# Fitting a helical minibinder to carbon monoxide dehydrogenase

How do you grip a surface made largely of loops? This site on a bacterial carbon monoxide dehydrogenase mixes long, positively charged side chains with small threonines and glycines and a few hydrophobic residues. Its polar groups are already comfortable in water, so a binder has to make up for the hydrogen bonds it displaces while burying what nonpolar surface it can.

The target, which may be one domain of the protein: MGCATLLPKATTPYISAAPAAKRRTSSNMLIEGKDNIKATRKEVWAFLTDAESVSNCTPGIESMEILEPGKKFQAVGALRLGTIKVKFKSTIEWTELKEPDHAKMKMQGTAPGSSIDVGSEISLSDGPDGTTDLAWTADVRVVGTIASLAARLMKPVSAKMAGQFFSCLKKKIEA

The starting design, a minibinder of 73 residues: QNFDPDFNRLLGTIDKYINDPDLPEKHREKFKQARRELLPVKDDSPDYTDEQITTLLDLYEEQLKELIEEARQ

The predicted pose of the binder on its target:
């Protein structure tokens, strides 16, 4: 990361030098998906907003603590990134809950020498024959030790995890 | 700091298991994958801080111990 001292535009035509620093490793990714769930939006919403149900379908979660009911949670677990197992601790917060249609979430996590930030959004709409069409996005930013591995591996890992999650969800709520 | 000796130690251990003719391919493949992941990190190591490289080497050393234990079954 280059460093520039921010000065008012009118006062300096130049940028004073800052001490050189080693390059920070970071990666930034947009991940998204769609699915159709053979259940009503009310049923899908109830599942997605129930922390216990979600954690039971989320690979790698070892524990979850409710910090604020219905709003803020802390999860501890491990994620396999390539051949290494990366232990993590994360705080998850719903930032918008527009039942039963739309939700936004943010997650701040730490892992060895790394930080992970996720902003995500889920939209539910009516699908054919009383089903639910679901669309989701996640904007993932990783800084630190695992960032270069994440740049190479996180998309296929995330696709696998999302597939496992929705397969589990479908088994639990589809008739 | 020069981390080449540390990388070479881990890569040497990985190569020992990759080249073991008595090891089933399912185990050798896990070591091959670890090698594929670790080599780019070594090549990029001047771009990391000492703490970042040390942390990453520790993660791979821990994983390597687990892979070796599995291979000893």
């Amino acid at each position: 990361m280059g460093c520039a001292t921010l000065l008012p535009k009118a006062t300096t035509p130049y940028i004073s030098a800052a001490p050189a620093a080693k390059r920070r490793t970071s990666s930034n990714m947009l991940i998204e998906g769609k699915d159709n769930i053979k259940a009503t939006r009310k049923e899908v919403w109830a599942f997605l907003t129930d922390a216990e149900s979600v954690s039971n379908c989320t690979p790698g979660i070892e524990s979850m603590e409710i910090l604020e009911p219905g709003k803020k949670f802390q999860a501890v677990g491990a994620l396999r990134l390539g051949t290494i197992k990366v232990k993590f601790k994360s705080t998850i917060e719903w930032t918008e809950l527009k039942e039963p249609d739309h939700a936004k979430m943010k997650m701040q996590g730490t892992a060895p020498g790394s930080s992970i930030d996720v902003g995500s959004e889920i939209s539910l709409s009516d699908g054919p024959d009383g089903t639910t069409d679901l669309a989701w996005t996640a904007d993932v930013r990783v800084v630190g030790t695992i960032a270069s591995l994440a740049a190479r591996l996180m998309k296929p890992v995330s696709a696998k995890m999302a597939g496992q999650f929705f397969s589990c969800l479908k088994k639990k709520i589809e008739a | 700091q020069n981390f080449d000796p540390d990388f070479n130690r881990l890569l040497g251990t990985i190569d020992k298991y990759i080249n073991d003719p008595d090891l089933p391919e399912k185990h050798r493949e896990k070591f091959k994958q670890a090698r594929r992941e670790l080599l780019p990190v070594k090549d990029d190591s001047p771009d990391y801080t000492d703490e970042q490289i040390t942390t990453l080497l520790d993660l791979y050393e821990e994983q390597l111990k687990e892979l070796i234990e599995e291979a000893r079954q």

Every structure and every effect on binding here is computed by a predictive model, and none is measured. Each mutant is made from the best design so far and compared with it. Mutations are always in the binder.

## Mutant 1: Q52->E

The starting design cannot be placed reliably on the target, so we cannot say what any of its residues touch. Q52->E turns a neutral amide in helix 3 into an acid of similar size. Predicted binding stays about the same, and the placement is still uncertain.

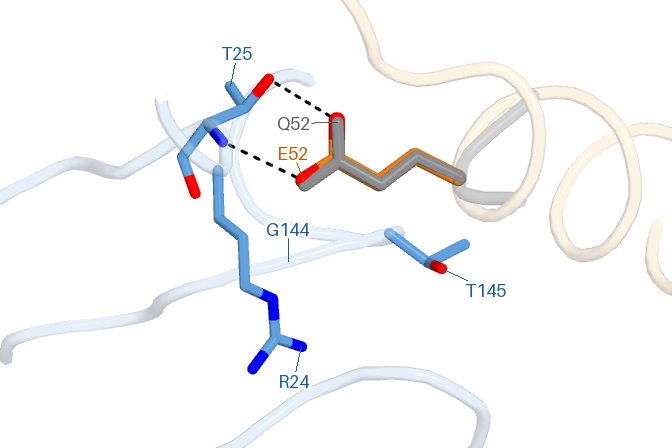
Q52->E near target R24, T25, G144 and T145 (blue), with the old side chain gray, the new one orange and the old binder laid onto the new pose. Dashes in these pictures mark polar contacts in a single prediction; some don't hold up in repeat predictions, and the text doesn't count them.

## Mutant 2: P40->S

P40 sits in helix 2, with no known partner. Serine scores about level with it. Removing a proline restores a backbone NH and often suits a helix, but no dependable binding mode emerges here.

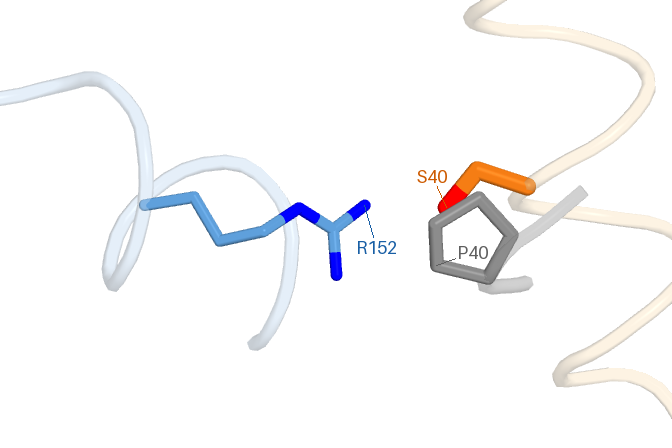
P40->S, shown with target R152.

## Mutant 3: Y48->E

This mutation trades an aromatic loop residue, its contacts unknown, for a smaller, charged one. The prediction hardly moves, and the binder remains unsettled on the target.

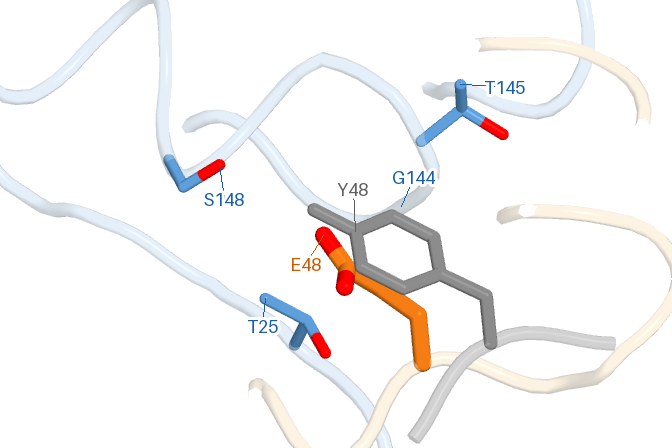
Y48->E, shown with target T25, G144, T145 and S148.

## Mutant 4: Y48->F

Here the same tyrosine keeps its ring and loses only its hydroxyl. The mutant scores on a par with the starting design. With neither replacement docked convincingly, we learn little about what this position prefers.

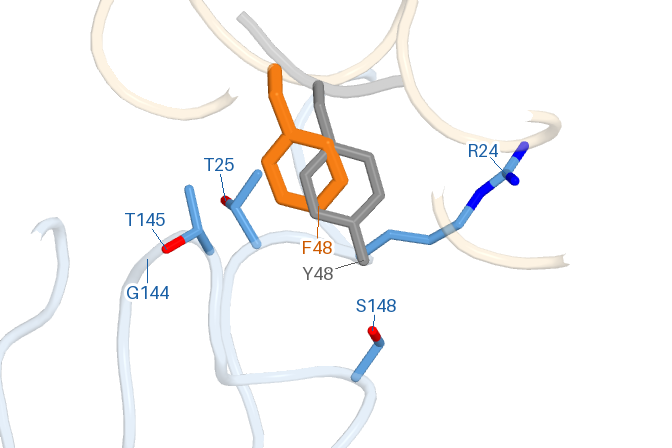
Y48->F, with target R24, T25, G144, T145 and S148.

## Mutant 5: A34->L, Q63->D and K65->E

Helix 2 gains a larger hydrophobic side chain, while helix 3 gains two acids and loses a lysine. None of the old residues has an established contact. Predicted binding is weaker. The complex is too uncertain to explain why, and no single mutation can be blamed.

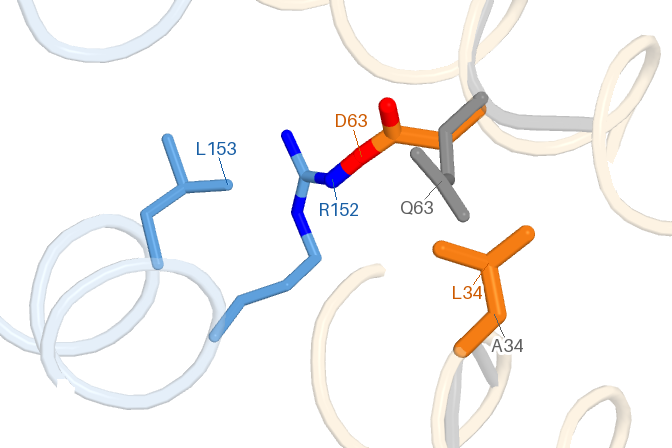
Q63->D and A34->L with target R152 and L153, the old binder overlaid on the new pose.

## Mutant 6: L59->E

L59, a helix 3 leucine with no defined partner in the starting design, becomes an acid. This mutant scores below the start, which remains the best design so far. Losing nonpolar surface may hurt the fold or the interface, but there is no trustworthy pose to tell us which.

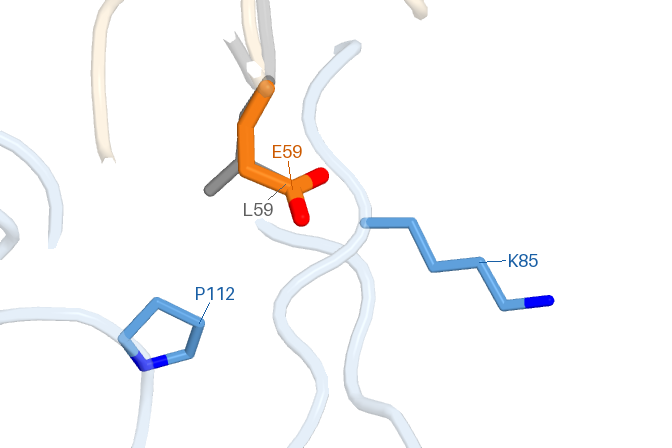
L59->E with target K85 and P112, the old binder overlaid on the new pose.

## Mutant 7: P46->E

P46 lies at the end of helix 2, and its contacts are likewise unknown. With glutamate there, predicted binding is stronger, and the mutation is carried forward.

The binder now has a pose we can read, although E46 only grazes target R23. An acid may suit this basic stretch of the target, or losing the proline may let the neighbouring binder loop settle. So faint a contact does not explain the gain by itself.

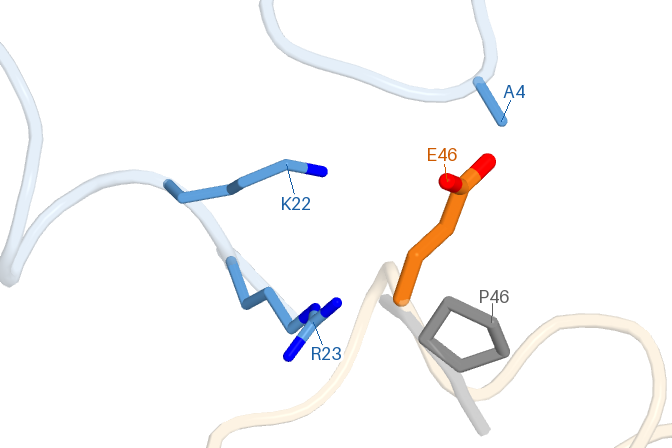
P46->E, shown with target A4, K22 and R23.

## Mutant 8: N19->D

N19, in helix 1, makes no consistent contact with the target. Changing it to aspartate leaves predicted binding essentially unchanged. D19 finds no partner either, and although binder Q63 stops resting against target T83, that loss has no evident cost.

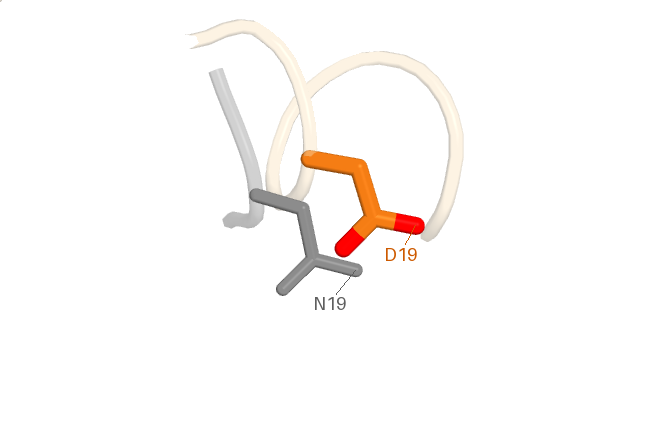
N19->D, with no target residue near enough to draw.

## Mutant 9: E37->H

E37, in helix 2, lies against target G82, T83 and L153, and hydrogen-bonds to both the backbone and the side chain of T83. Histidine in its place scores far below the best design so far.

The binder no longer docks in a reliable way. A carboxylate can accept hydrogen bonds from a backbone NH and a hydroxyl at once, and histidine's ring probably cannot reproduce that arrangement. E37 stays.

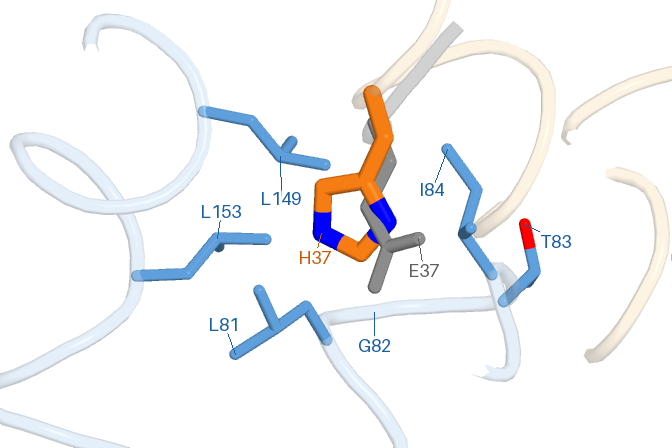
E37->H among target L81, G82, T83, I84, L149 and L153.

## Mutant 10: T49->Q

The binder's loop residue T49 just brushes target R23, and glutamine offers a longer reach. The result is roughly a tie, so threonine is retained. Q49 does lie against R23, and binder D47 gains a backbone-to-backbone hydrogen bond with the same arginine. Extra contacts need not help, perhaps because exposed ones compete with water.

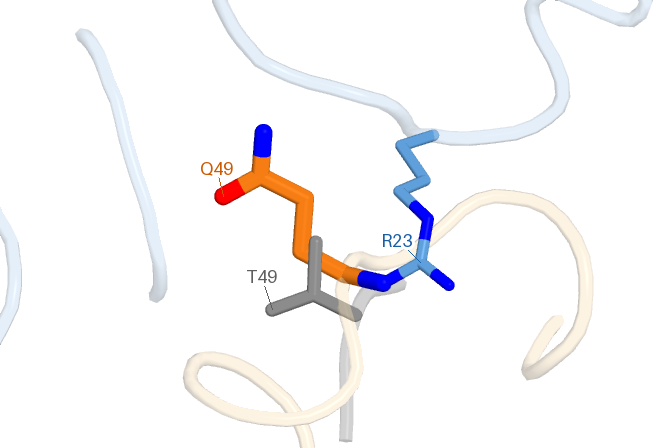
T49->Q beside target R23.

## Mutant 11: Q63->T

Q63, in helix 3, hydrogen-bonds to target R80 and the backbone of T83, and sits against T83 and I84. Threonine is shorter and branched. Predicted binding is far stronger, and Q63->T joins P46->E in the best design so far.

T63 keeps the packing and backbone hydrogen bond with target T83 but gives up R80 and I84. The contacts alone therefore do not explain the gain. One possibility is that a compact side chain holds the same loop with less flexibility to lose on binding.

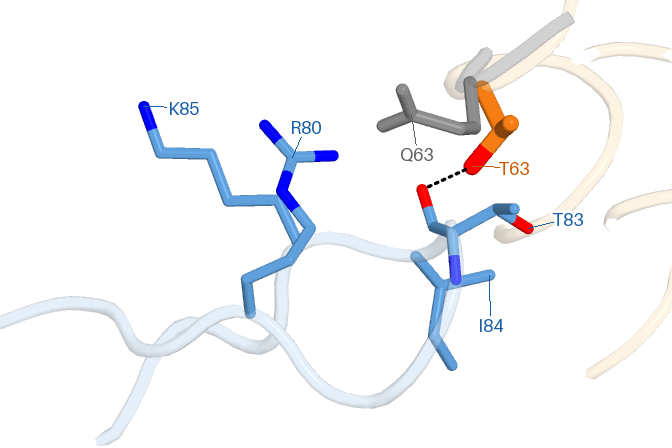
Q63->T, with target R80, T83, I84 and K85.

## Mutant 12: Q52->E

Q52->E returns, now in a design where the glutamine rests on target T145. It scores about the same as the best design so far and is not kept.

E52 hydrogen-bonds to the backbone and side chain of target T25 and touches G144 and T145, while the backbone of binder Y48 bonds to target K22. The cost of stripping water from a charge may cancel what these bonds provide.

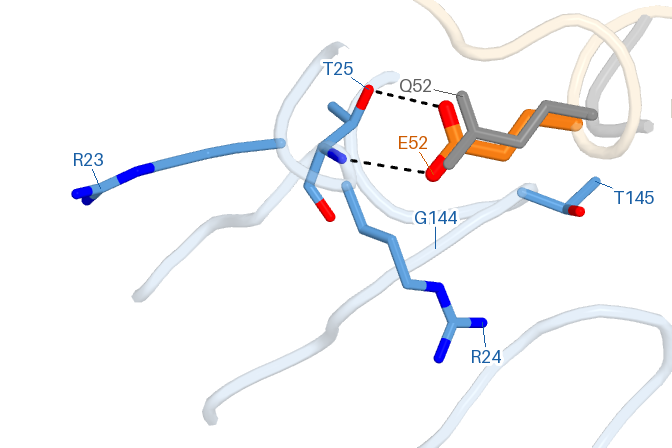
Q52->E, with target R23, R24, T25, G144 and T145.

## Mutant 13: D4->L, V41->I and Q52->E

Neither D4 in helix 1 nor V41 in helix 2 has a lasting target contact, while Q52 rests on target T145. Changed together, they give stronger predicted binding, and all three mutations are carried forward.

L4 still has no regular partner, I41 lightly touches target L149, and E52 again bonds to target T25. The backbones of binder E46 and Y48 gain hydrogen bonds to target K22, and Y48 settles against target S148. Since Q52->E alone makes no clear difference, the gain seems to need at least one of the other mutations, perhaps through an effect on the helices. We cannot tell which.

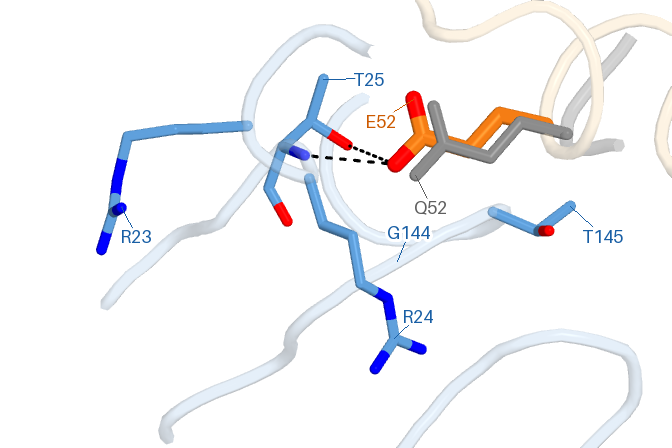
Q52->E in the triple mutant, with target R23, R24, T25, G144 and T145.

## Mutant 14: L59->A, Y60->F and E66->S

These positions are all in helix 3. L59 presses against target I84 and P112, Y60 also meets I84, and E66 forms a salt bridge with target R80. Predicted binding is far weaker with the three replaced, and the mutant is dropped.

The pose becomes uncertain again. Losing hydrophobic bulk, a hydroxyl and a charge pair together plausibly loosens this helix's hold, but their shares cannot be separated.

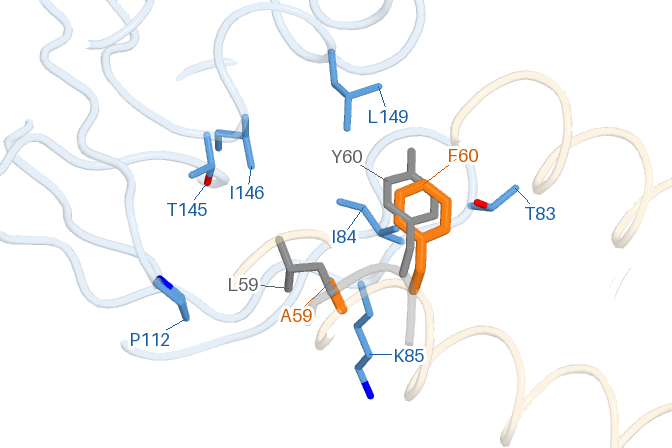
L59->A and Y60->F, with target residues including T83, I84, P112 and L149.

## Mutant 15: Y60->M

Y60, which lies against target I84, becomes a flexible methionine. The mutant scores far below the best design so far.

M60 still reaches I84, but two contacts with target T83 disappear: the packing of binder A34 and the hydrogen bond from binder T63 to its backbone. Tyrosine may therefore brace the surrounding interface in a way that methionine cannot.

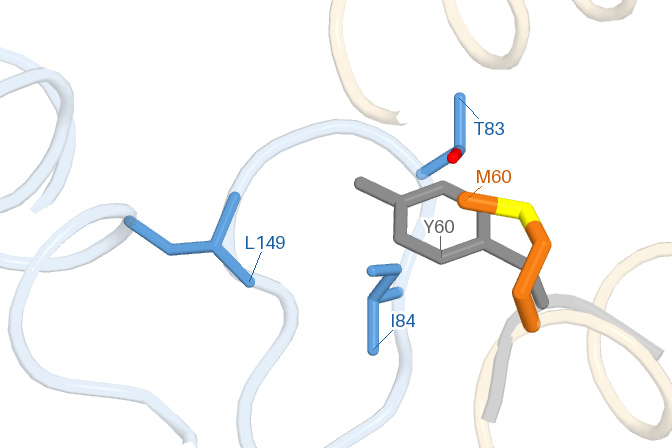
Y60->M, with target T83, I84 and L149.

## The resulting design

The best design overall is mutant 13, carrying D4->L, V41->I, P46->E, Q52->E and Q63->T. It scores far above the start, and its interface is predicted with confidence.

Its sequence: QNFLPDFNRLLGTIDKYINDPDLPEKHREKFKQARRELLPIKDDSEDYTDEEITTLLDLYEETLKELIEEARQ

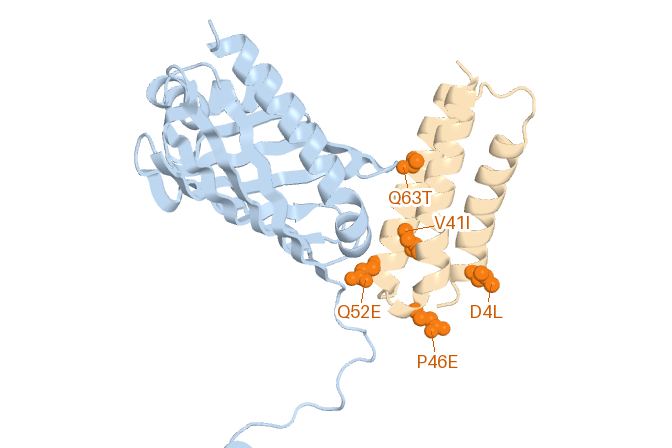
The whole final complex, with the target pale blue, the binder pale orange and side chains that differ from the start as orange spheres.

## What this target wants from a binder

The predictions favor a close hold on target T83 and I84 from two helices. On the polar side, that means glutamate at binder position 37 and a compact threonine at 63, both hydrogen-bonded to the T83 backbone, with binder Q33 and A34 packed alongside. On the nonpolar side, they favor leucine at 59 against target I84 and P112, and tyrosine at 60 against I84. Binder E66 pairs with target R80, though its contribution is never tested alone.

The rest of the modelled interface runs through binder E52, T55 and L56 around target T145, with E52 also bonding to target T25 and the backbones of binder E46 and Y48 meeting target K22. Glutamate is favored over proline at 46, whereas the added contacts from Q49 or E52 alone bring no clear predicted gain.

The changes to avoid are histidine at 37, methionine at 60, an acid at 59, and trimming 59, 60 and 66 together. Overall, the predictions reward preserving the fit around target T83 and I84 more than collecting extra contacts elsewhere.